Designing a minibinder for a TOG domain-containing protein

The target is a TOG domain-containing protein from Caenorhabditis japonica.

Target sequence: PTREMSSAYSVSKSYSSLDSSNMSVNLALKKMSSDDWADKVDGLNMISALSESNPKQVADNLKEVIVAILNECKNLRSSVSRVAIVTIGTIAQNLNSKIDSEMEKVRT

Starting minibinder: NEARKLSKEIKKERKKLKKLIEKLNATPPFENEEEAEEEEDEDEEEAEERKRLLKEYRKNKKKAIKVAERIVKKLIELYELLQ

Modelled complex:
């Protein structure tokens, strides 16, 4: 019954939660390292979405994310490099907007 | 104060990047820059126009990458400054 769920859910919850959280940024990084240009675009789009929905995860991994995106900015396939360049603008906007909001709170 | 100035600089660079992205989108897409340079089936006028467009695209892409690099450097600095 419901009381036993506390112990069982602790193990299951931790495993499931960690996998989902890490797979978002970690999955995006894996996709960007793929030989498939469609996977690279998927990974870049994932970062864009995460910068809006979970900017903390992107910020916590900011240097790794930036290195991967800048590498793809140099991709000879224009479909990939254009998305990569756009993605830089998107994460900068979203992460900068978050900081602007925080700075307004402390200015008073 | 430094954080606010850095945030303003990022916004300024982002506007510059947006304009470069518009230029990249206005140039016909190339599936692969090396393969676009190698195409030989076109007549001479089409080949020269394609070479001109590829050269312009590469120039704007190089500029866009430089702006993008400045943006991310400032973004990293901003986050380190604030914690």
């Amino acid at each position: 019954p419901t009381r036993e769920m506390s112990s069982a859910y602790s193990v299951s919850k931790s495993y499931s939660s960690l996998d989902s959280s890490n797979m978002s940024v970690n999955l995006a990084l894996k996709k960007m390292s793929s030989d498939d240009w469609a996977d690279k675009v998927d990974g870049l789009n994932m970062i864009s979405a995460l910068s809006e929905s979970n900017p903390k995860q992107v910020a916590d991994n900011l240097k790794e994310v930036i290195v991967a995106i800048l590498n793809e900015c140099k991709n000879l396939r224009s479909s990939v490099s254009r998305v990569a360049i756009v993605t830089i603008g998107t994460i900068a906007q979203n992460l900068n907007s978050k900081i602007d909001s925080e700075m307004e709170k402390v200015r008073t | 104060n430094e954080a606010r100035k850095l945030s303003k600089e990022i916004k300024k660079e982002r506007k510059k990047l947006k304009k470069l992205i518009e230029k990249l989108n206005a140039t016909p897409p190339f599936e692969n820059e090396e393969e676009a340079e190698e195409e030989e089936d076109e007549d001479e006028e089409e080949a020269e126009e394609r070479k001109r467009l590829l050269k312009e695209y590469r120039k704007n892409k190089k500029k866009a990458i430089k702006v993008a690099e400045r943006i991310v450097k400032k973004l990293i600095e901003l986050y380190e400054l604030l914690q």

Every structure and binding effect described here is computed, not measured.

1. The starting design, the current lead, receives tyrosine in place of Asn25 (helix 1), threonine in place of Phe30 (the following loop) and methionine in place of Tyr79 (helix 3). Asn25 grazes target Arg82, Phe30 hydrogen-bonds through its backbone to Ser78, and Tyr79 contacts Ala59, Leu95 and Ile99. The mutant is predicted to be tolerated, but is not kept. Tyr25 leans on Arg82 and Met79 on Leu62 and Ile99, perhaps offsetting lost hydrogen bonds.

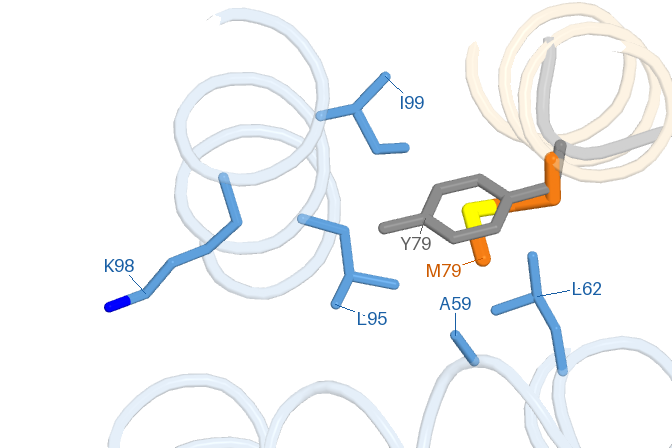
Methionine in place of Tyr79 near target Leu62, Leu95 and Ile99, with the old side chain gray, the new one orange and the target blue. Each close-up shows one of several predicted models, with close polar atoms joined by dashes; the text follows the consensus of the predictions, so the two can differ.

2. Helix 1 takes proline in place of Ile21 and isoleucine in place of Leu24, and helix 3 phenylalanine in place of Leu78. The originals meet target Ile85 and Val86, Arg82, and Ile99, respectively. Predicted affinity decreases sharply. Phe78 still reaches Ile99, but the other new residues hardly touch the target. Helix-breaking proline is a plausible culprit.

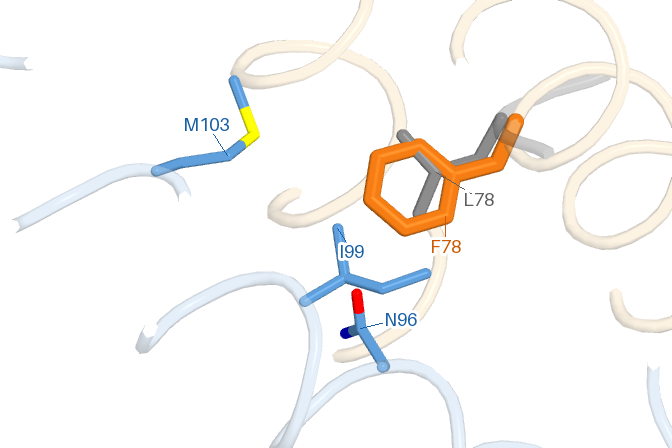
Phenylalanine in place of Leu78, beside target Asn96, Ile99 and Met103.

3. This mutant has tyrosine in place of Ile10 and arginine in place of Leu17, both in helix 1, and serine in place of loop residue Asn32. Ile10 rests on target Asn96, Leu17 covers Ile85, and Asn32 skims Leu76 and Arg77. It underperforms badly in silico. Tyr10 adds a hydrogen bond to Ala92, but Arg17 leaves Ile85 for Gly89, possibly because charge suits that nonpolar patch poorly.

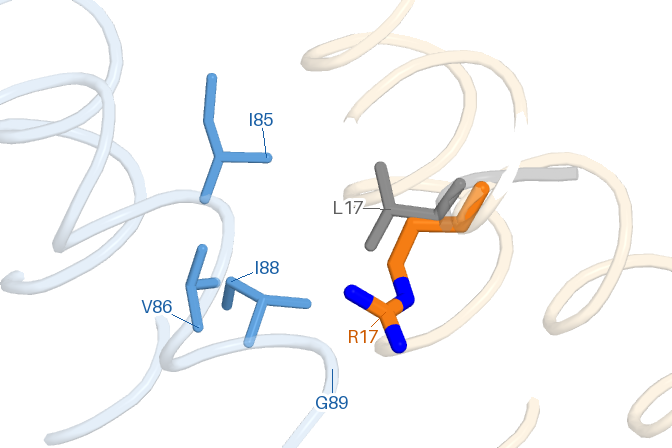
Arginine in place of Leu17, with target Ile85, Val86 and Gly89.

4. The loop gets arginine in place of Pro29, which brushes target Ser78 and Arg82. Helix 3 gets asparagine in place of Lys61, which contacts Lys74 and Asn75, and histidine in place of Tyr79, which lies on Ala59, Leu95 and Ile99. The modelled interaction gets weaker. Arg29 and Asn61 make only glancing contact, and His79 moves to Ala59 and Leu62. Losing anchors at both ends of the site may explain the decline.

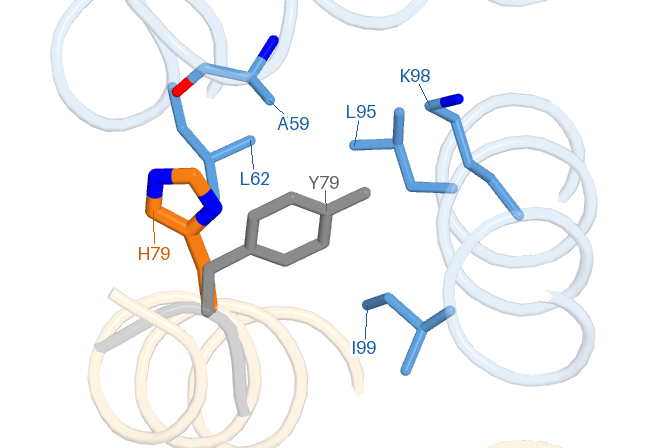
Histidine in place of Tyr79, among target Ala59, Leu62, Leu95 and Ile99.

5. Helix 3 carries arginine in place of Ala68, alanine in place of Val72 and glutamine in place of Leu78. Ala68 faces target Ile88, Val72 spans Ile66 and Ile88, and Leu78 meets Ile99. The combination ranks far worse. Arg68 extends to Leu70 and Cys73, Ala72 loses Ile88, and Gln78 stays on Ile99. A less hydrophobic helix face probably matches this surface poorly.

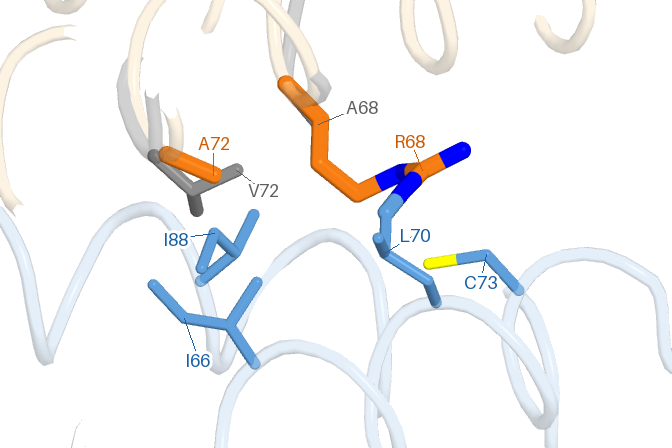
Arginine in place of Ala68 and alanine in place of Val72, facing target Ile66, Leu70, Cys73 and Ile88.

6. Here aspartate is in place of Leu24, whose backbone bonds to target Arg82, and leucine in place of Ile71, lightly touching Ile88 and Ala92 from helix 3. Tryptophan is in place of Tyr79, which hydrogen-bonds to Leu95's backbone. Predicted affinity decreases. Asp24 forms a salt bridge with Arg82, Leu71 settles on Ala92 and Trp79 adds Leu62. These gains may not repay the loss of hydrogen bonds from Tyr79 and from binder Tyr57 to Ser81.

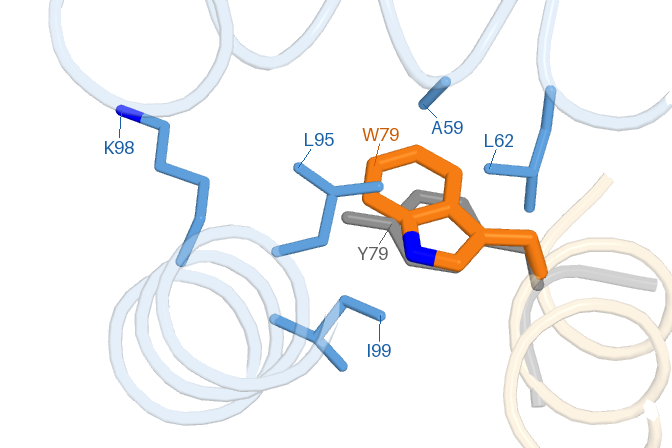
Tryptophan in place of Tyr79, against target Ala59, Leu62, Leu95 and Ile99.

7. The sole replacement is asparagine in place of Leu75, which sits in helix 3 against target Leu62 and Leu95. It is predicted to be severely damaging. Asn75 abandons both leucines for Ala92, and binder Tyr79 loses its hydrogen bond. A short polar amide likely cannot fill this hydrophobic pocket, and burying it costs hydration.

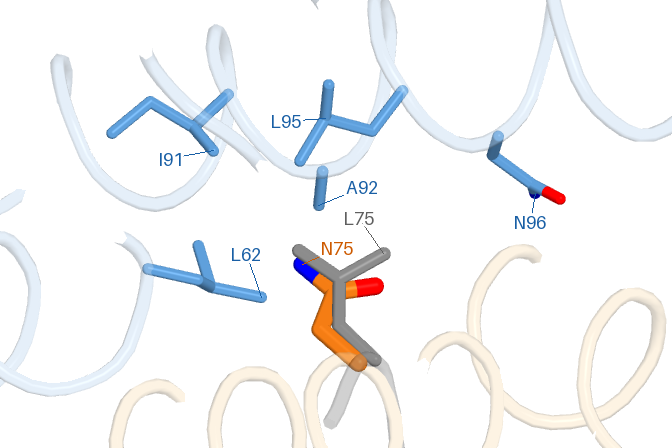
Asparagine in place of Leu75, near target Leu62, Ala92 and Leu95.

8. The binder takes serine in place of Arg14 (helix 1), histidine in place of Asn25 and glutamate in place of Ala68. Arg14 hydrogen-bonds to target Gly89 and Gln93, Asn25 grazes Arg82, and Ala68 meets Ile88. Predicted affinity is essentially unchanged, and the current lead stands. Ser14 has no lasting contact and His25 only faint ones, while Glu68 lies along Ile85 and Ile88. Either Arg14's bonds matter little or the other changes compensate.

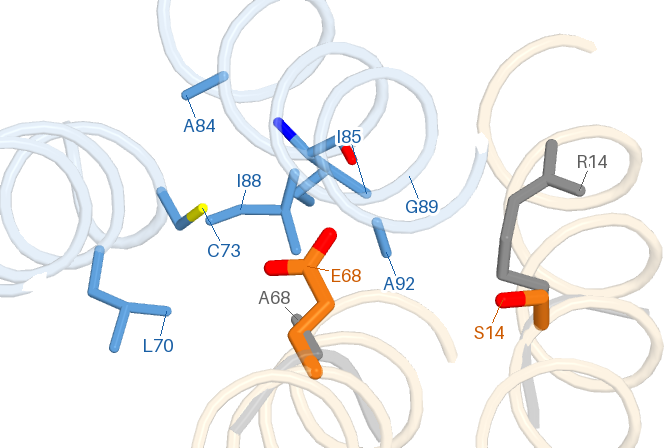
Glutamate in place of Ala68 and serine in place of Arg14, around target Ile85, Ile88, Gly89 and Ala92.

9. This mutant combines lysine in place of Leu17, isoleucine in place of Glu34 (helix 2) and phenylalanine in place of Tyr57 (helix 3). Leu17 covers target Ile85, Glu34 skims Leu76, and Tyr57 hydrogen-bonds to Ser81. The modelled interaction gets much weaker. Lys17 bonds to Ile85's backbone, Ile34 presses on Leu76, and Phe57 rests on Ser78. Burying lysine's charge or removing tyrosine's hydroxyl could be responsible.

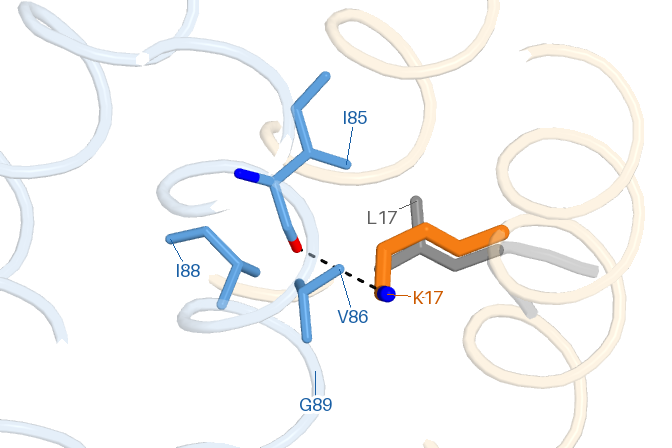
Lysine in place of Leu17, beside target Ile85, Val86 and Gly89.

10. Helix 3 has leucine in place of Ile65, which touches target Cys73 and Lys74. The mutant ranks about level with the current lead and is set aside. Leu65 retains only Lys74, suggesting that either aliphatic shape will serve.

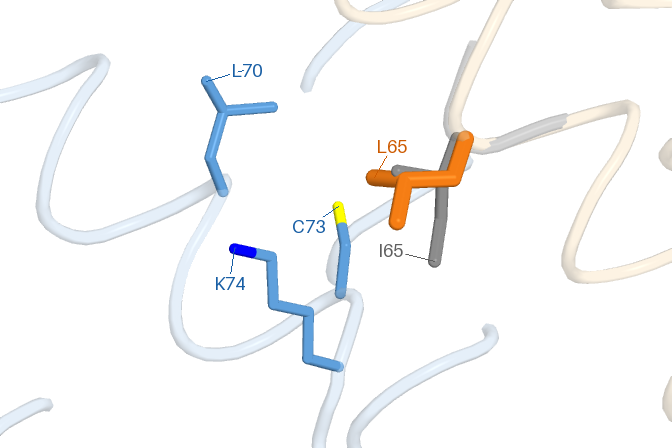
Leucine in place of Ile65, with target Cys73 and Lys74.

11. Near the binder's C-terminus, phenylalanine in place of Leu82 alters a contact with target Ile99. In silico it makes little difference, so leucine stays. Phe82 reaches Met103 as well, but extra packing at this edge seems to be worth little.

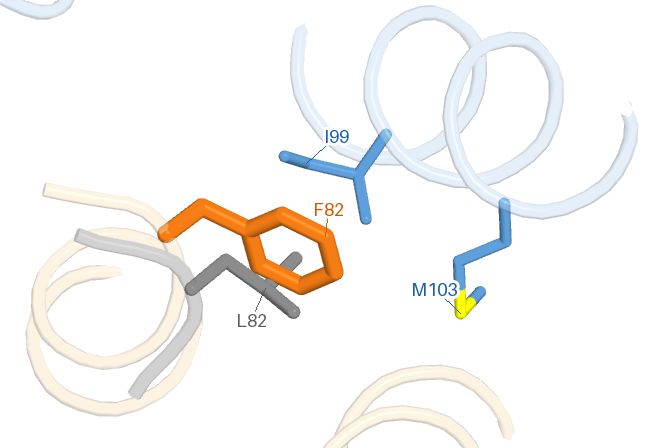
Phenylalanine in place of Leu82, next to target Ile99 and Met103.

12. The replacements are methionine in place of Ile10, phenylalanine in place of Pro28 (loop) and arginine in place of Leu75. The originals meet target Asn96, Arg82 (faintly), and Leu62 and Leu95, respectively. Predicted affinity decreases steeply. Met10 adds Ala92 and Phe28 remains peripheral. Arg75 still touches both leucines, but probably pays heavily for bringing charge between them.

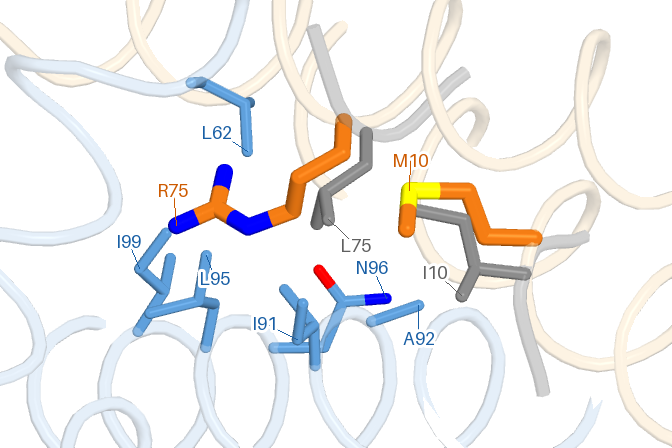
Arginine in place of Leu75 and methionine in place of Ile10, near target Leu62, Ala92, Leu95 and Asn96.

13. The binder receives phenylalanine in place of Ile10, on target Asn96, and phenylalanine in place of Tyr79, bonded to Leu95. It also takes glutamate in place of Ile76, which covers Leu62, Lys63 and Ile66 from helix 3. The mutant underperforms in silico. Phe10 adds Ala92, Phe79 packs without a hydrogen bond, and Glu76 keeps only Ile66. Binder Ser7 also releases Asn96, so several losses may contribute.

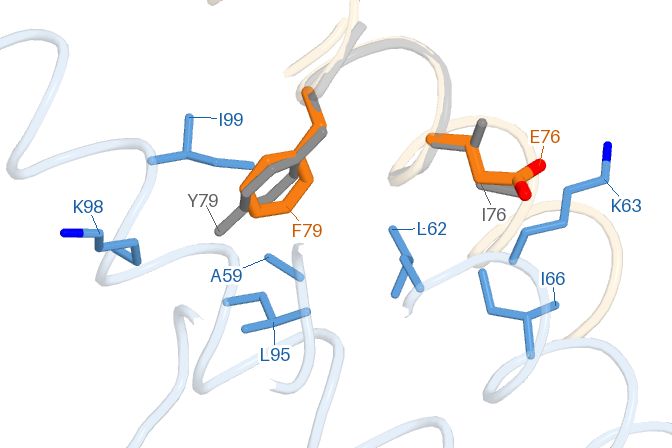
Phenylalanine in place of Tyr79 and glutamate in place of Ile76, with target Leu62, Lys63, Ile66 and Leu95.

14. Helix 3 gets glutamine in place of Glu69, which lies against target Leu70. The replacement is predicted to be tolerated, with no gain, and is dropped. Gln69 makes the same contact, so the charge appears dispensable.

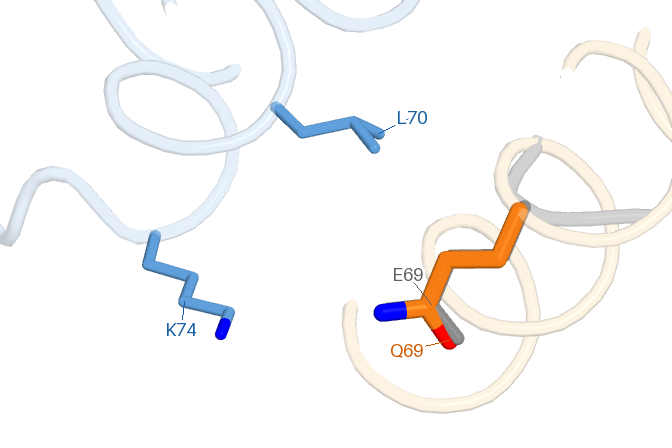
Glutamine in place of Glu69, near target Leu70 and Lys74.

15. Helix 1 takes isoleucine in place of Ala3 and glutamate in place of Arg4, and helix 3 alanine in place of Leu82. Ala3 grazes target Met103, Arg4 rests on Met103 close to Arg107, and Leu82 meets Ile99. This mutant outperforms the current lead in silico and succeeds it, with all three replacements. The new residues touch the target only lightly. Relief of repulsion between Arg4 and Arg107 is a likely reason, though no mutant isolates it.

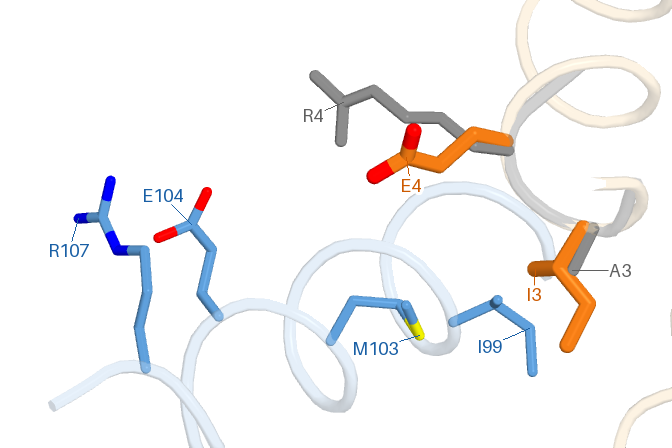
Glutamate in place of Arg4 and isoleucine in place of Ala3, facing target Ile99, Met103 and Arg107.

16. The current lead receives phenylalanine in place of Ile10, aspartate in place of Asn32 and phenylalanine in place of Tyr79. Ile10 contacts target Asn96, Asn32 now leans on Leu76, and Tyr79 bonds to Leu95. The result ranks worse. Asp32 loosens from Leu76, Phe79 lacks the hydroxyl, and binder Ser7 loses its bonds to Asn96 and Asp100. As in mutant 13, Phe10 reaches Ala92 and may wedge helix 1 outward.

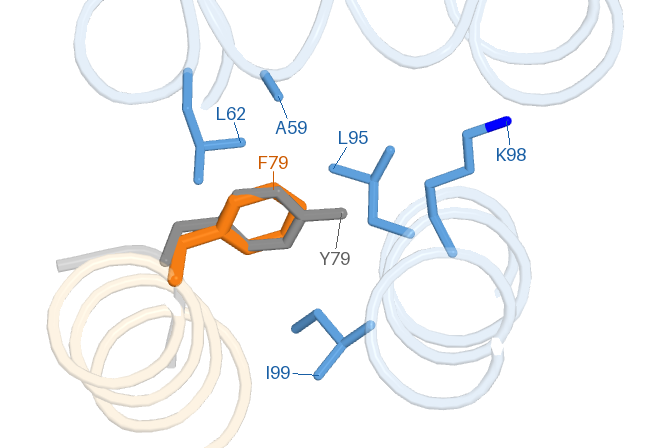
Phenylalanine in place of Tyr79, against target Ala59, Leu95 and Ile99.

17. The loop has glutamate in place of Pro29, which only brushes target Ser78, Ser79 and Arg82. Predicted affinity increases, and this becomes the current lead. Glu29 forms a salt bridge with Arg82 and hydrogen-bonds to Ser78 and Ser79's backbone. A carboxylate appears to complement this polar, positive patch, where the arginine of mutant 4 found little to hold.

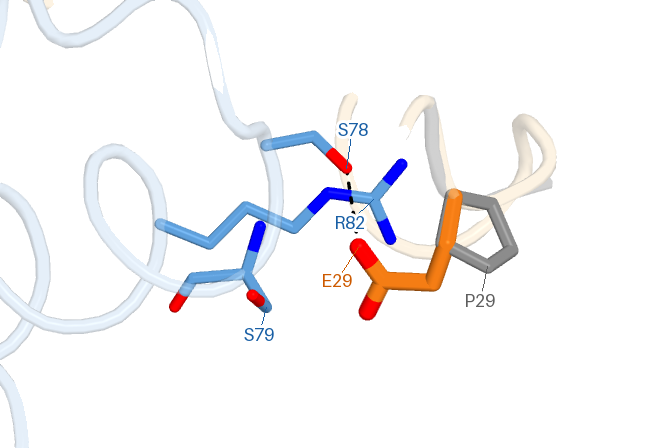
Glutamate in place of Pro29, with target Ser78, Ser79 and Arg82.

18. This mutant has tryptophan in place of Leu17, tyrosine in place of Thr27 (loop) and phenylalanine in place of Leu75. Leu17 covers target Ile85, Thr27's backbone bonds to Arg82, and Leu75 contacts Leu62, Ala92 and Leu95. The set is predicted to be highly damaging. Tyr27 keeps the backbone bond, while Trp17 spreads to Val86 and Gly89 and Phe75 to Asn96. Binder Ile10 and Glu29 lose packing, suggesting that the bulky rings crowd the interface.

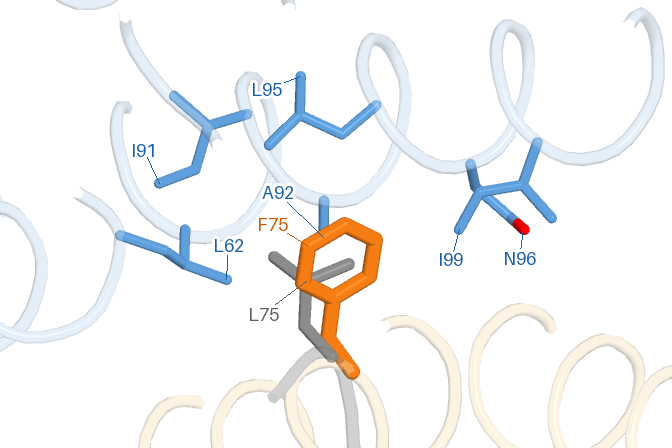
Phenylalanine in place of Leu75, among target Leu62, Ala92, Leu95 and Asn96.

Mutant 17 is the overall best and ranks far better than the start in silico. It carries Ile3, Glu4, Glu29 and Ala82, and in its model Glu4 forms a salt bridge with target Arg107.

Final sequence: NEIEKLSKEIKKERKKLKKLIEKLNATPEFENEEEAEEEEDEDEEEAEERKRLLKEYRKNKKKAIKVAERIVKKLIELYELAQ

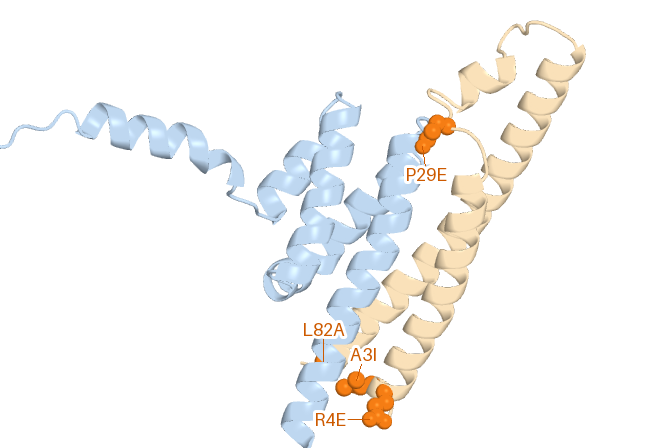
The final complex, with the target pale blue, the binder pale orange and side chains that differ from the start as orange spheres.

The predictions favor a snug aliphatic core. The clearest case is binder Leu75 against target Leu62 and Leu95, where asparagine alone is very costly. Binder Val72 and Ile76 near target Ile66, Leu78 on Ile99, and Leu17 and Ile21 on Ile85 also look worth keeping, although they change only in combinations. Binder position 79 seems suited to tyrosine, which packs and hydrogen-bonds, or possibly to methionine.

Around that core, the predictions favor acidic side chains at binder position 29, facing target Arg82, and probably at position 4, facing Arg107. Positions 65, 69 and 82 allow some variation. They argue against polar, charged or bulky aromatic residues at positions 17 and 75, larger residues at position 10, and proline within helix 1.